The starting design was a 120-residue nanobody directed at a Bacteroides serine acetyltransferase, possibly a single domain of the enzyme.

Target sequence: MNIGHDIQMEHAFNTFLNAKSIGDHFRCFHNVTLGQKNGKTPTIGNNVVVSCGASILGDCIIGDNVIIGAGCVVVKSVPANSTIIGNPAVIVKKEGIKTYELL

Starting design: DVQLVESGGGLVQAGGSLGLSCAASGTISGFLFMGWYRQAPGKQREMVATSNIFGRTYYADSAKGRFTISRDNAKNTVYLQMNSLKPEDTAVYYCNYEEETAGGGLKDYWGQGTQVTVSS

The two are predicted to dock like this:
């Protein structure tokens, strides 16, 4: 697993990071899982935040500057500069613009 | 309930600077975004700058490089520093807070707006 610079783990109790790569300035919280699905692991961009209780699983690409909200389960790629909340996961911001897109 | 109070608007000469502030009262825990929008006469309201709870900021192309959003969490206040102002920046500027809803969307809270007028 390739890991970028300036990784921030905020009280990351029960947190498991199994990714193909993680970019610079990654930030995560407790009960976060980056994990395998079908023998594949995710690719995480720069400046990504993964809030507590969230999971990112499988061969998906998380773009730069993405924020994954608490408790989200993400099994599909997320475009850069997006904010994801809810379960099922919903894109609620793209490039700072409010939207509503089921992932 | 949340109330938003904007201040700092006014008349300024082109090339000048102006600082806006927006103080929130009430419970602000759980807000995901705080920011500034503007609306010129005859146009739709547009995003100028937003900041999320994690300190990430987003700017409209028209504001990038000239405007800076910042926060003071102790005062529950968001600021917009506007430099190199142009007549096309003339608009009513609105403070906006957005909170996560149980259904996975965002609920908007708006201030009353503050007029910014940039003379040539």
């Amino acid at each position: 697993m390739n890991i970028g610079h300036d990784i921030q783990m905020e009280h990351a109790f029960n947190t498991f990071l199994n990714a193909k790569s993680i970019g610079d300035h990654f930030r995560c919280f407790h009960n976060v899982t980056l994990g395998q699905k079908n023998g594949k692991t995710p690719t995480i961009g720069n400046n990504v935040v993964v809030s507590c209780g969230a999971s990112i699983l499988g061969d998906c690409i998380i773009g730069d500057n993405v924020i994954i909200g608490a408790g989200c389960v993400v099994v599909k790629s997320v475009p850069a500069n997006s904010t994801i909340i809810g379960n099922p996961a919903v894109i609620v911001k793209k490039e700072g613009i409010k939207t509503y897109e089921l992932l | 309930d949340v109330q938003l109070v904007e201040s700092g608007g006014g008349l300024v000469q082109a090339g000048g600077s102006l600082g806006l502030s927006c103080a929130a009262s009430g419970t602000i825990s759980g807000f995901l975004f705080m920011g500034w929008y503007r609306q010129a006469p005859g146009k739709q309201r547009e995003m100028v700058a937003t900041s999320n709870i994690f300190g990430r900021t987003y700017y409209a192309d028209s504001a990038k490089g000239r405007f800076t959003i910042s926060r003071d969490n102790a005062k529950n206040t968001v600021y917009l520093q506007m430099n190199s102002l142009k007549p096309e920046d003339t608009a009513v500027y609105y403070c906006n807070y957005e909170e996560e809803t149980a259904g996975g969307g965002l609920k908007d809270y708006w201030g009353q707006g503050t007029q910014v007028t940039v003379s040539s």

All structures and changes in binding described here were predicted, not measured. Numbering is sequential along each chain and follows no antibody scheme.

In CDR1, F33 rested on target strand residues T83 and K93. In CDR2, F54 lay against target F29, V49 and I67, R56 hydrogen-bonded to the backbone of target N47, and Y58 covered target G96. Framework M47 met target I97. From CDR3, E98 and D108 formed salt bridges with target K93 and K98 respectively, while E100 touched target I85 and L106 leaned on target V92 and K93. This design was the first baseline.

## Candidate 1

F54N, T101S, G103S and G104R together ranked worse than the baseline. The three CDR3 positions had made no steady contact, whereas F54N removed a ring from the hydrophobic patch at target F29, V49 and I67. No reliable pose emerged, and no single change could be blamed.

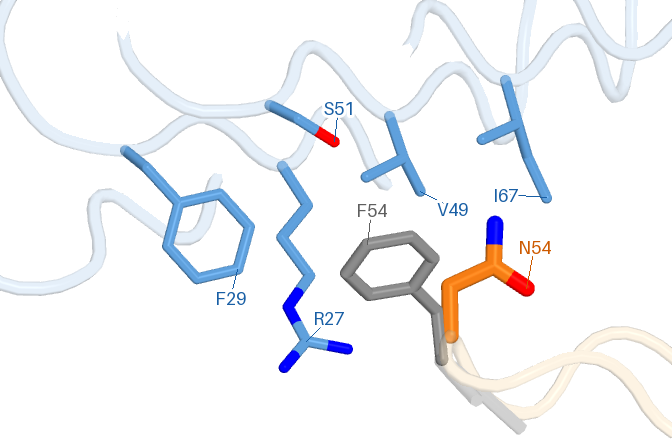
F54N overlaid on the earlier pose near target F29, V49 and I67, with the old side chain gray, the new one orange and target residues blue. Throughout, dashed lines are the polar contacts of just the one model drawn; the text goes by what most predictions agree on, which may be fewer bonds.

## Candidate 2

Y58L with E98S was predicted to impair binding severely. Leucine lacks the flat ring that had covered target G96, and serine cannot form a salt bridge with target K93. Either loss may have mattered, but the binder could not be placed with confidence.

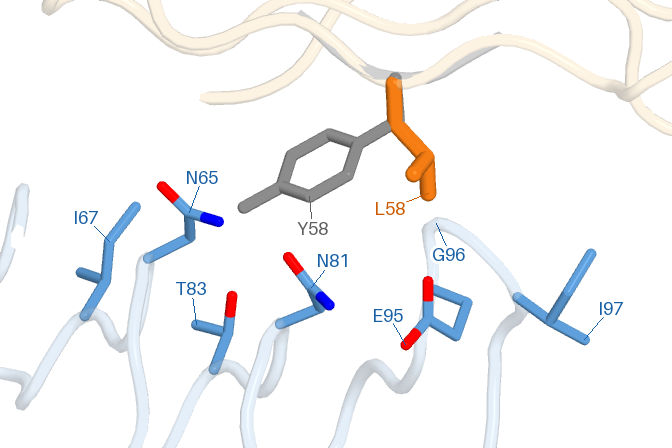
Y58L overlaid on the earlier pose near target N81, E95 and G96.

## Candidate 3

E98D alone ranked far worse. Aspartate keeps the charge but is one methylene shorter, so it may have struggled to reach target K93. The pose was too uncertain to confirm this.

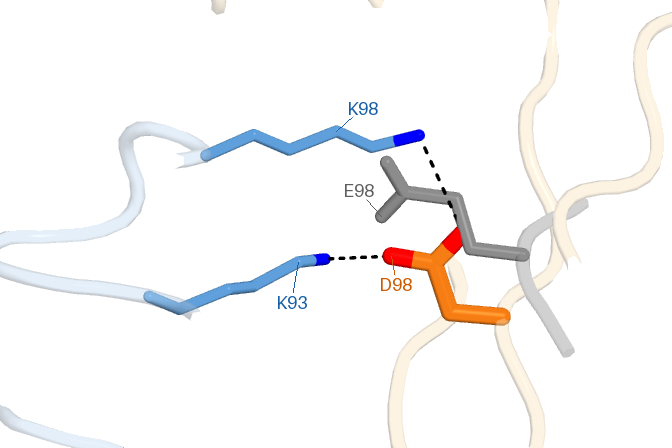
E98D with target K93 and K98.

## Candidate 4

Pairing E98D with D108E was predicted to stabilize the complex, and this became the baseline. Binder position 98 switched its salt bridge from target K93 to K98. The lengthened E108 kept its bridge to that same lysine, and binder N96 gained a hydrogen bond to it.

Since E98D alone had fared badly, D108E made the difference in this background. Its extra reach plausibly let both acids gather around one positive charge.

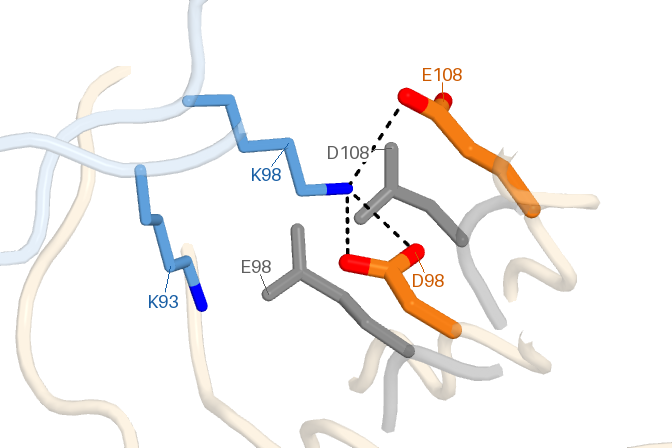
E98D and D108E with target K93 and K98.

## Candidate 5

Y58W left the ranking essentially unchanged and was not kept. Tyrosine had lain against target E95 and G96, and tryptophan lay against K93 and G96. Either flat ring seemed able to cover the exposed backbone at the glycine.

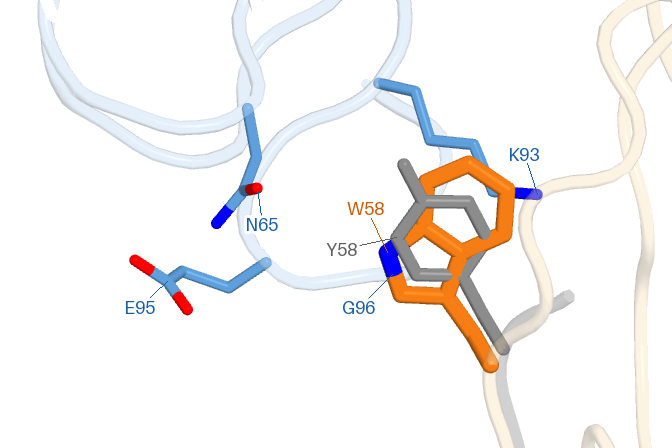
Y58W with target K93, E95 and G96.

## Candidate 6

With F33Y, the modelled interaction got stronger, and the change was carried forward. The CDR1 ring stayed on target T83 and K93, while its new hydroxyl hydrogen-bonded to T83. Adding a polar bond without sacrificing packing probably explained the gain, although CDR2 also adjusted. Binder N52 reached target I67 and Y58 bonded to target N81, while R56 lost its bonds to the target backbone at N47 and N65.

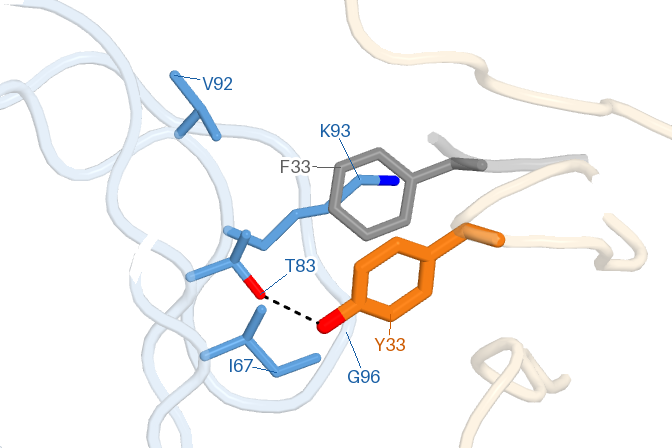
F33Y with target T83, K93 and their neighbours.

## Candidate 7

The reversion E108D was inferior by the score. Both acids lay against target K98 and formed a salt bridge with it, so the contacts did not explain the drop. Glutamate may have offered better geometry, consistent with candidate 4.

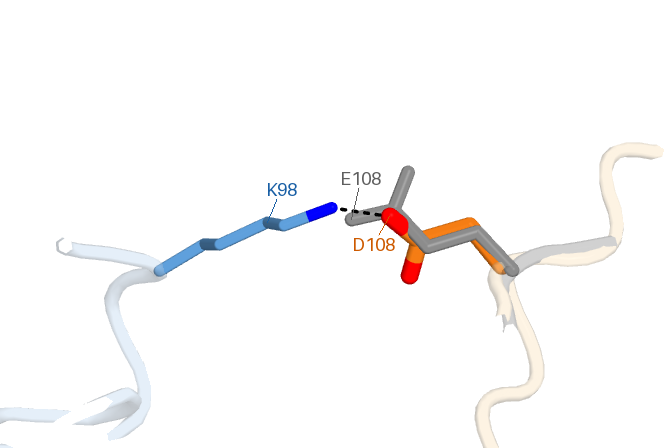
E108D with target K98.

## Candidate 8

T101S combined with E108D was predicted to destabilize the complex greatly. The acid facing target K98 was again shortened, and this time no dependable pose was found. T101S appeared to deepen the loss, although binder T101 had no steady contact to account for that.

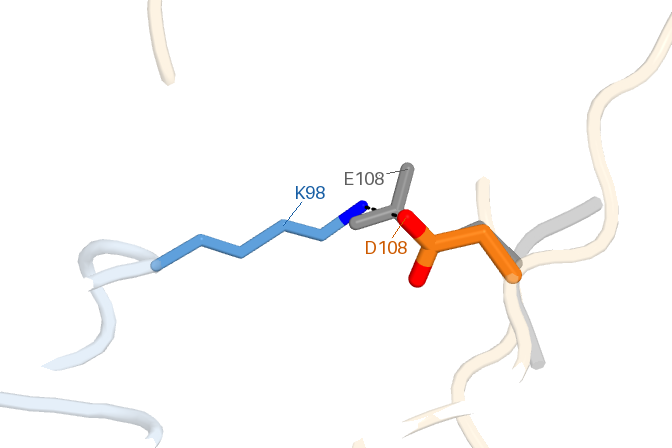
The E108D change beside target K98.

## Candidate 9

L32Y, Y33F, N52Y and Y58R ranked far worse as a group. They removed the hydroxyls bonded to target T83 and N81 and put two bulky rings near target I67. Lost bonds and crowding were both plausible causes, but the placement was too doubtful to tell.

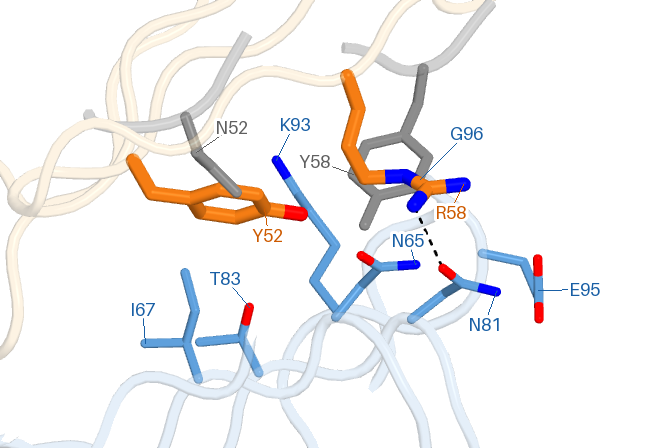
Y58R and N52Y near target I67, N81, E95 and G96.

## Candidate 10

F54N, R56N, T101S and K107L were together predicted to improve binding, and all four entered the baseline. In CDR2, N54 gave up the ring's contact with target R27, stayed against V49 and I67, and added a hydrogen bond to the target backbone at N47. N56 bonded to target N65, as arginine had. In CDR3, positions 101 and 107 made no steady contact before or after, though E100 gained one with target G69.

Asparagine seemed suited to these target loops, where an available backbone group adjoins hydrophobic side chains. However, F54N had also appeared in candidate 1, and T101S in candidates 1 and 8, so the credit belonged to the combination.

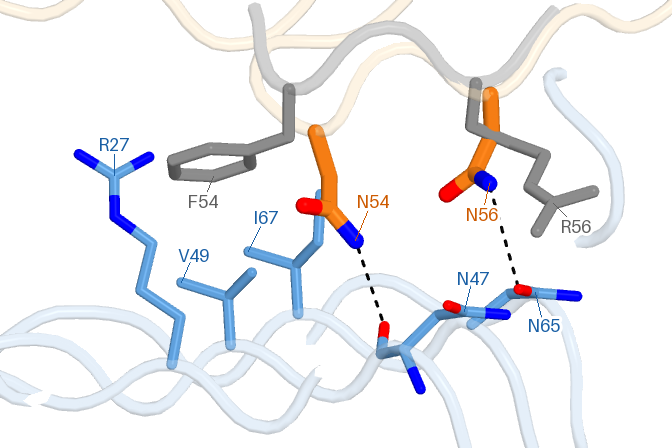
F54N and R56N with target N47, V49, N65 and I67.

## Candidate 11

The modelled interaction became much weaker with N54T, Y58R, E100Y and E108A. Each replaced a residue with a polar link to the target, respectively to the N47 backbone, N81, the A70 backbone and K98. Alanine could not preserve the salt bridge, but without a trustworthy pose the fate of the other links was unknown.

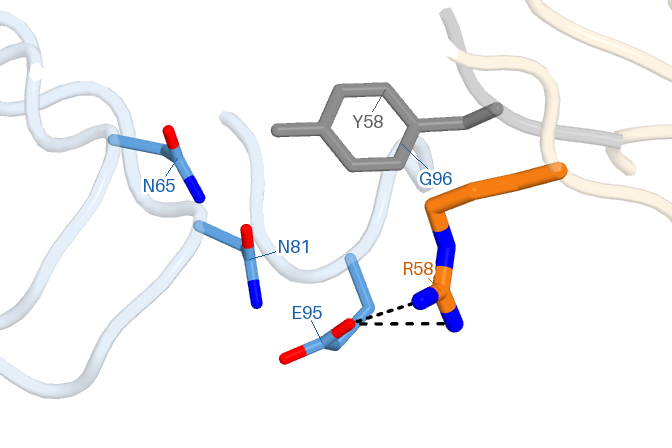
Y58R with target N65, N81, E95 and G96.

## Candidate 12

A102G ranked level with the baseline and was not adopted. Neither residue at this CDR3 position engaged the target steadily, which probably made the methyl group dispensable.

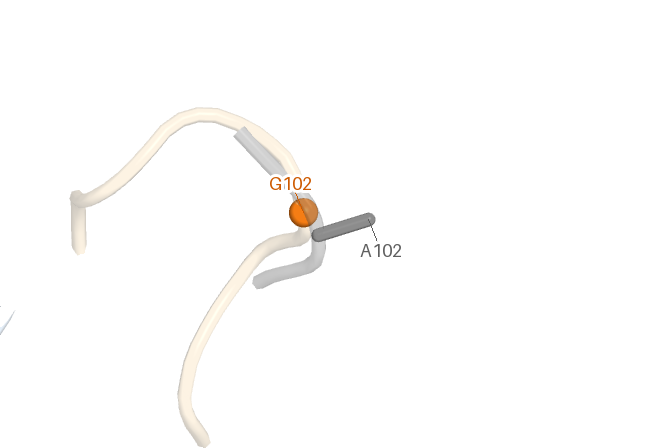
A102G, with no target residue near enough to draw.

## Candidate 13

N56F with G104S was predicted to impair binding. F56 still touched target N65 but lost the hydrogen bond, having no polar side-chain group. S104 grazed target I85 and G86, as glycine had, and now also V90 and V92. New packing of E100 on target A70 and L106 on target K93 did not compensate. The missing bond was a likely cause, though the changes were not separated.

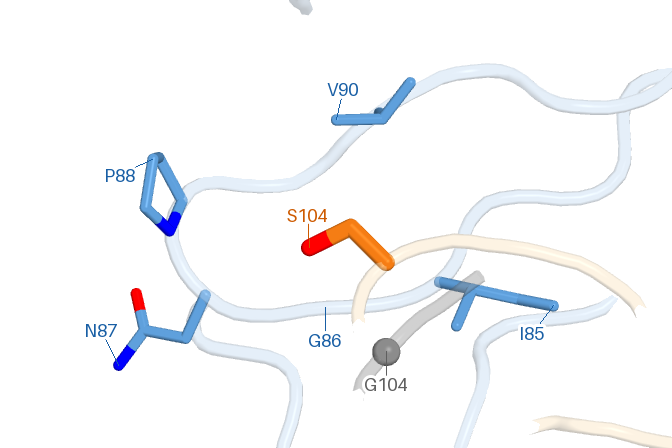
G104S near target I85, G86 and V90.

## Candidate 14

The set L32F, Y33I, D98E and G105P was far inferior by the score. Isoleucine removed the ring and hydroxyl facing target T83, and glutamate lengthened an acid that in this baseline paired with target K93. Binder positions 32 and 105 had only skimmed the target, though proline could have constrained CDR3. With no settled pose, these explanations remained tentative.

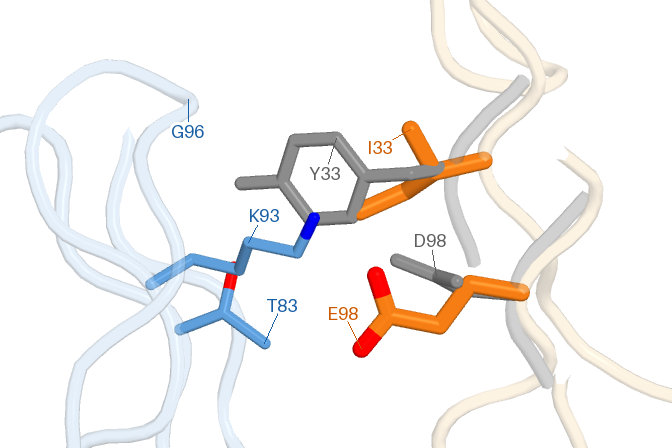
Y33I and D98E overlaid on the earlier pose near target T83, K93 and G96.

## Candidate 15

N52D and G104L were predicted to destabilize the complex markedly. D52 kept the contact with target I67, while L104 brushed target I85 and no longer G86. Elsewhere, L106 gained contact with target K93 and Y58 lost its bond to target N81. Placing a charge against hydrophobic isoleucine may have been costly, as may losing glycine's flexibility in CDR3.

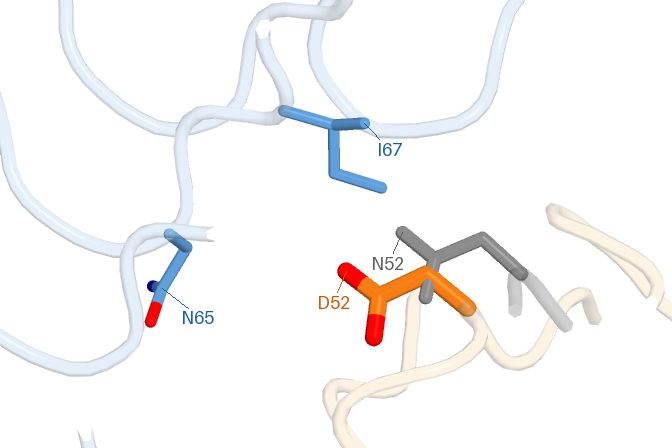
N52D with target N65 and I67.

## Candidate 16

N54H plus D98W ranked far worse. Tryptophan put a large neutral ring in place of the acid paired with target K93, and histidine may have fitted poorly where N54 had bonded to the target N47 backbone. The resulting orientation was uncertain.

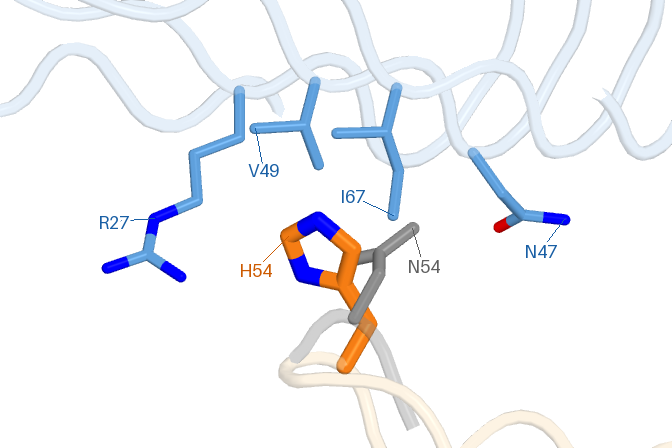
N54H overlaid on the earlier pose near target N47, V49 and I67.

## Candidate 17

With L32A and I53V, the modelled interaction got much weaker. Both original residues had only grazed target I67, with L32 also near target I85, and the candidate had no reliable pose. Such light contacts did not explain so large a loss. These side chains may instead have supported the shapes of CDR1 and CDR2.

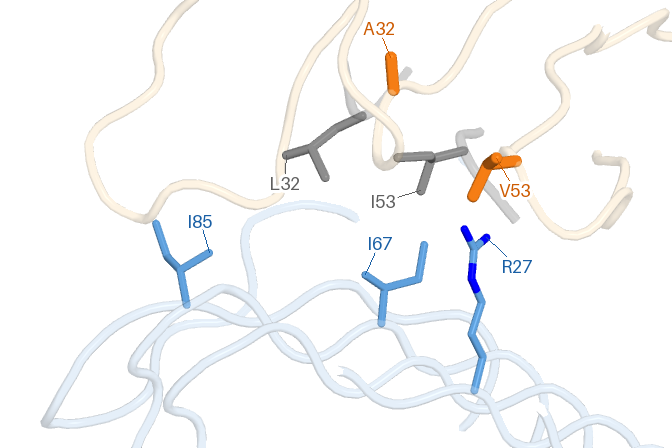
I53V and L32A near target R27, I67 and I85.

## Candidate 18

I53L, N56D, D98S and L106R were predicted to impair binding sharply. The binder took a different pose, losing the links from position 56 to target N65 and from 98 to target K93, and L53 had no steady contact. L106 had rested on hydrophobic target I85 and V92, whereas R106 lay on target P79 and paired with target E101, close to the like charge of target K94. The new salt bridge apparently could not repay those losses.

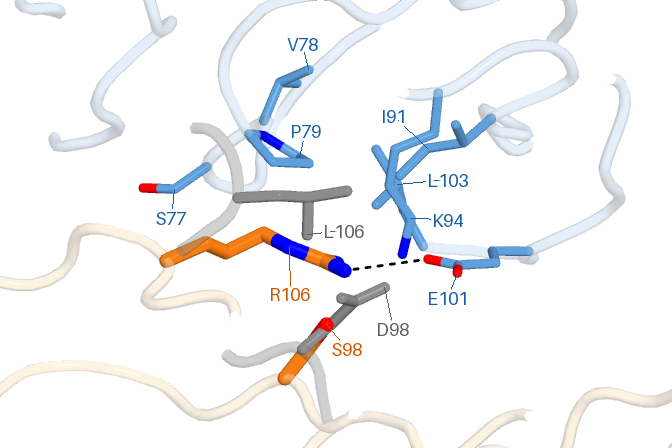
L106R and D98S, with the old binder overlaid on the new pose, near target P79, K94 and E101.

## Candidate 19

The combination L32M, N52G, N54S and Y58F ranked far worse. M32 made fuller contact than leucine had, with target I67, T83 and I85, but G52 lost target I67. S54 bonded to target N47 through its own backbone and no longer covered V49 and I67. F58 kept the ring contacts without the bond to target N81, and binder N56 lost its bond to target N65. The losses across CDR2 probably outweighed any gain in CDR1.

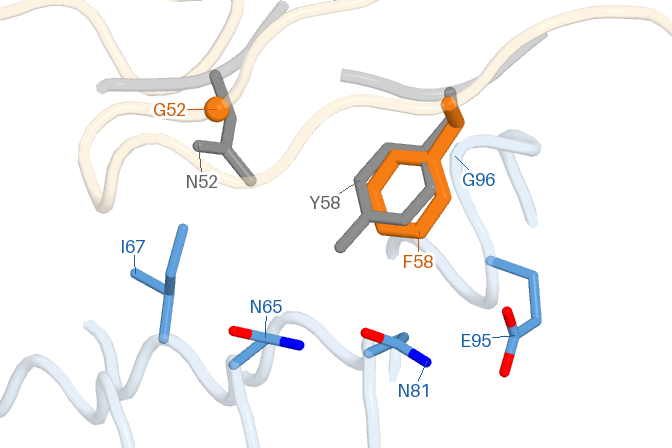
Y58F and N52G with target N65, I67, N81, E95 and G96.

## The final design

Candidate 10 was the best overall and ranked far better than the start, with a confidently predicted interface. It carried F33Y, F54N, R56N, E98D, T101S, K107L and D108E.

Final design: DVQLVESGGGLVQAGGSLGLSCAASGTISGFLYMGWYRQAPGKQREMVATSNINGNTYYADSAKGRFTISRDNAKNTVYLQMNSLKPEDTAVYYCNYDEESAGGGLLEYWGQGTQVTVSS

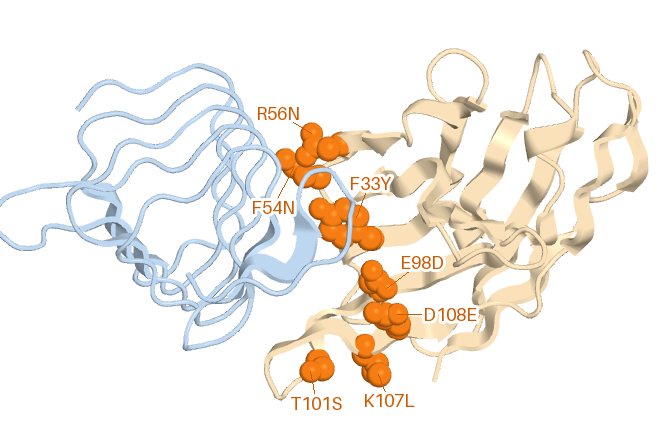
The final complex, with the target pale blue, the binder pale orange and side chains that differ from the start as orange spheres.

## What the predictions favored

The clearest preferences, each isolated by a single change, were tyrosine at binder position 33, covering target T83 and K93 and bonding to T83, and glutamate over aspartate at 108, facing target K98. A second acid, D98, paired with target K93 in the final model and did well only alongside E108.

In CDR2, the predictions favored compact, neutral amides, although this evidence came from grouped changes: N52 against target I67, N54 spanning target N47, V49 and I67, and N56 bonded to target N65. Position 58 suited tyrosine or tryptophan over target G96. Binder M47 on target I97 and L106 on target I85 and V92 supplied hydrophobic contact, while E100 bonded to the backbone of target A70.

The predictions disfavored combinations that removed the acid at binder position 98 or 108, put a charge at 52, 58 or 106, stripped hydrogen bonds from CDR2, or trimmed L32 and I53 together.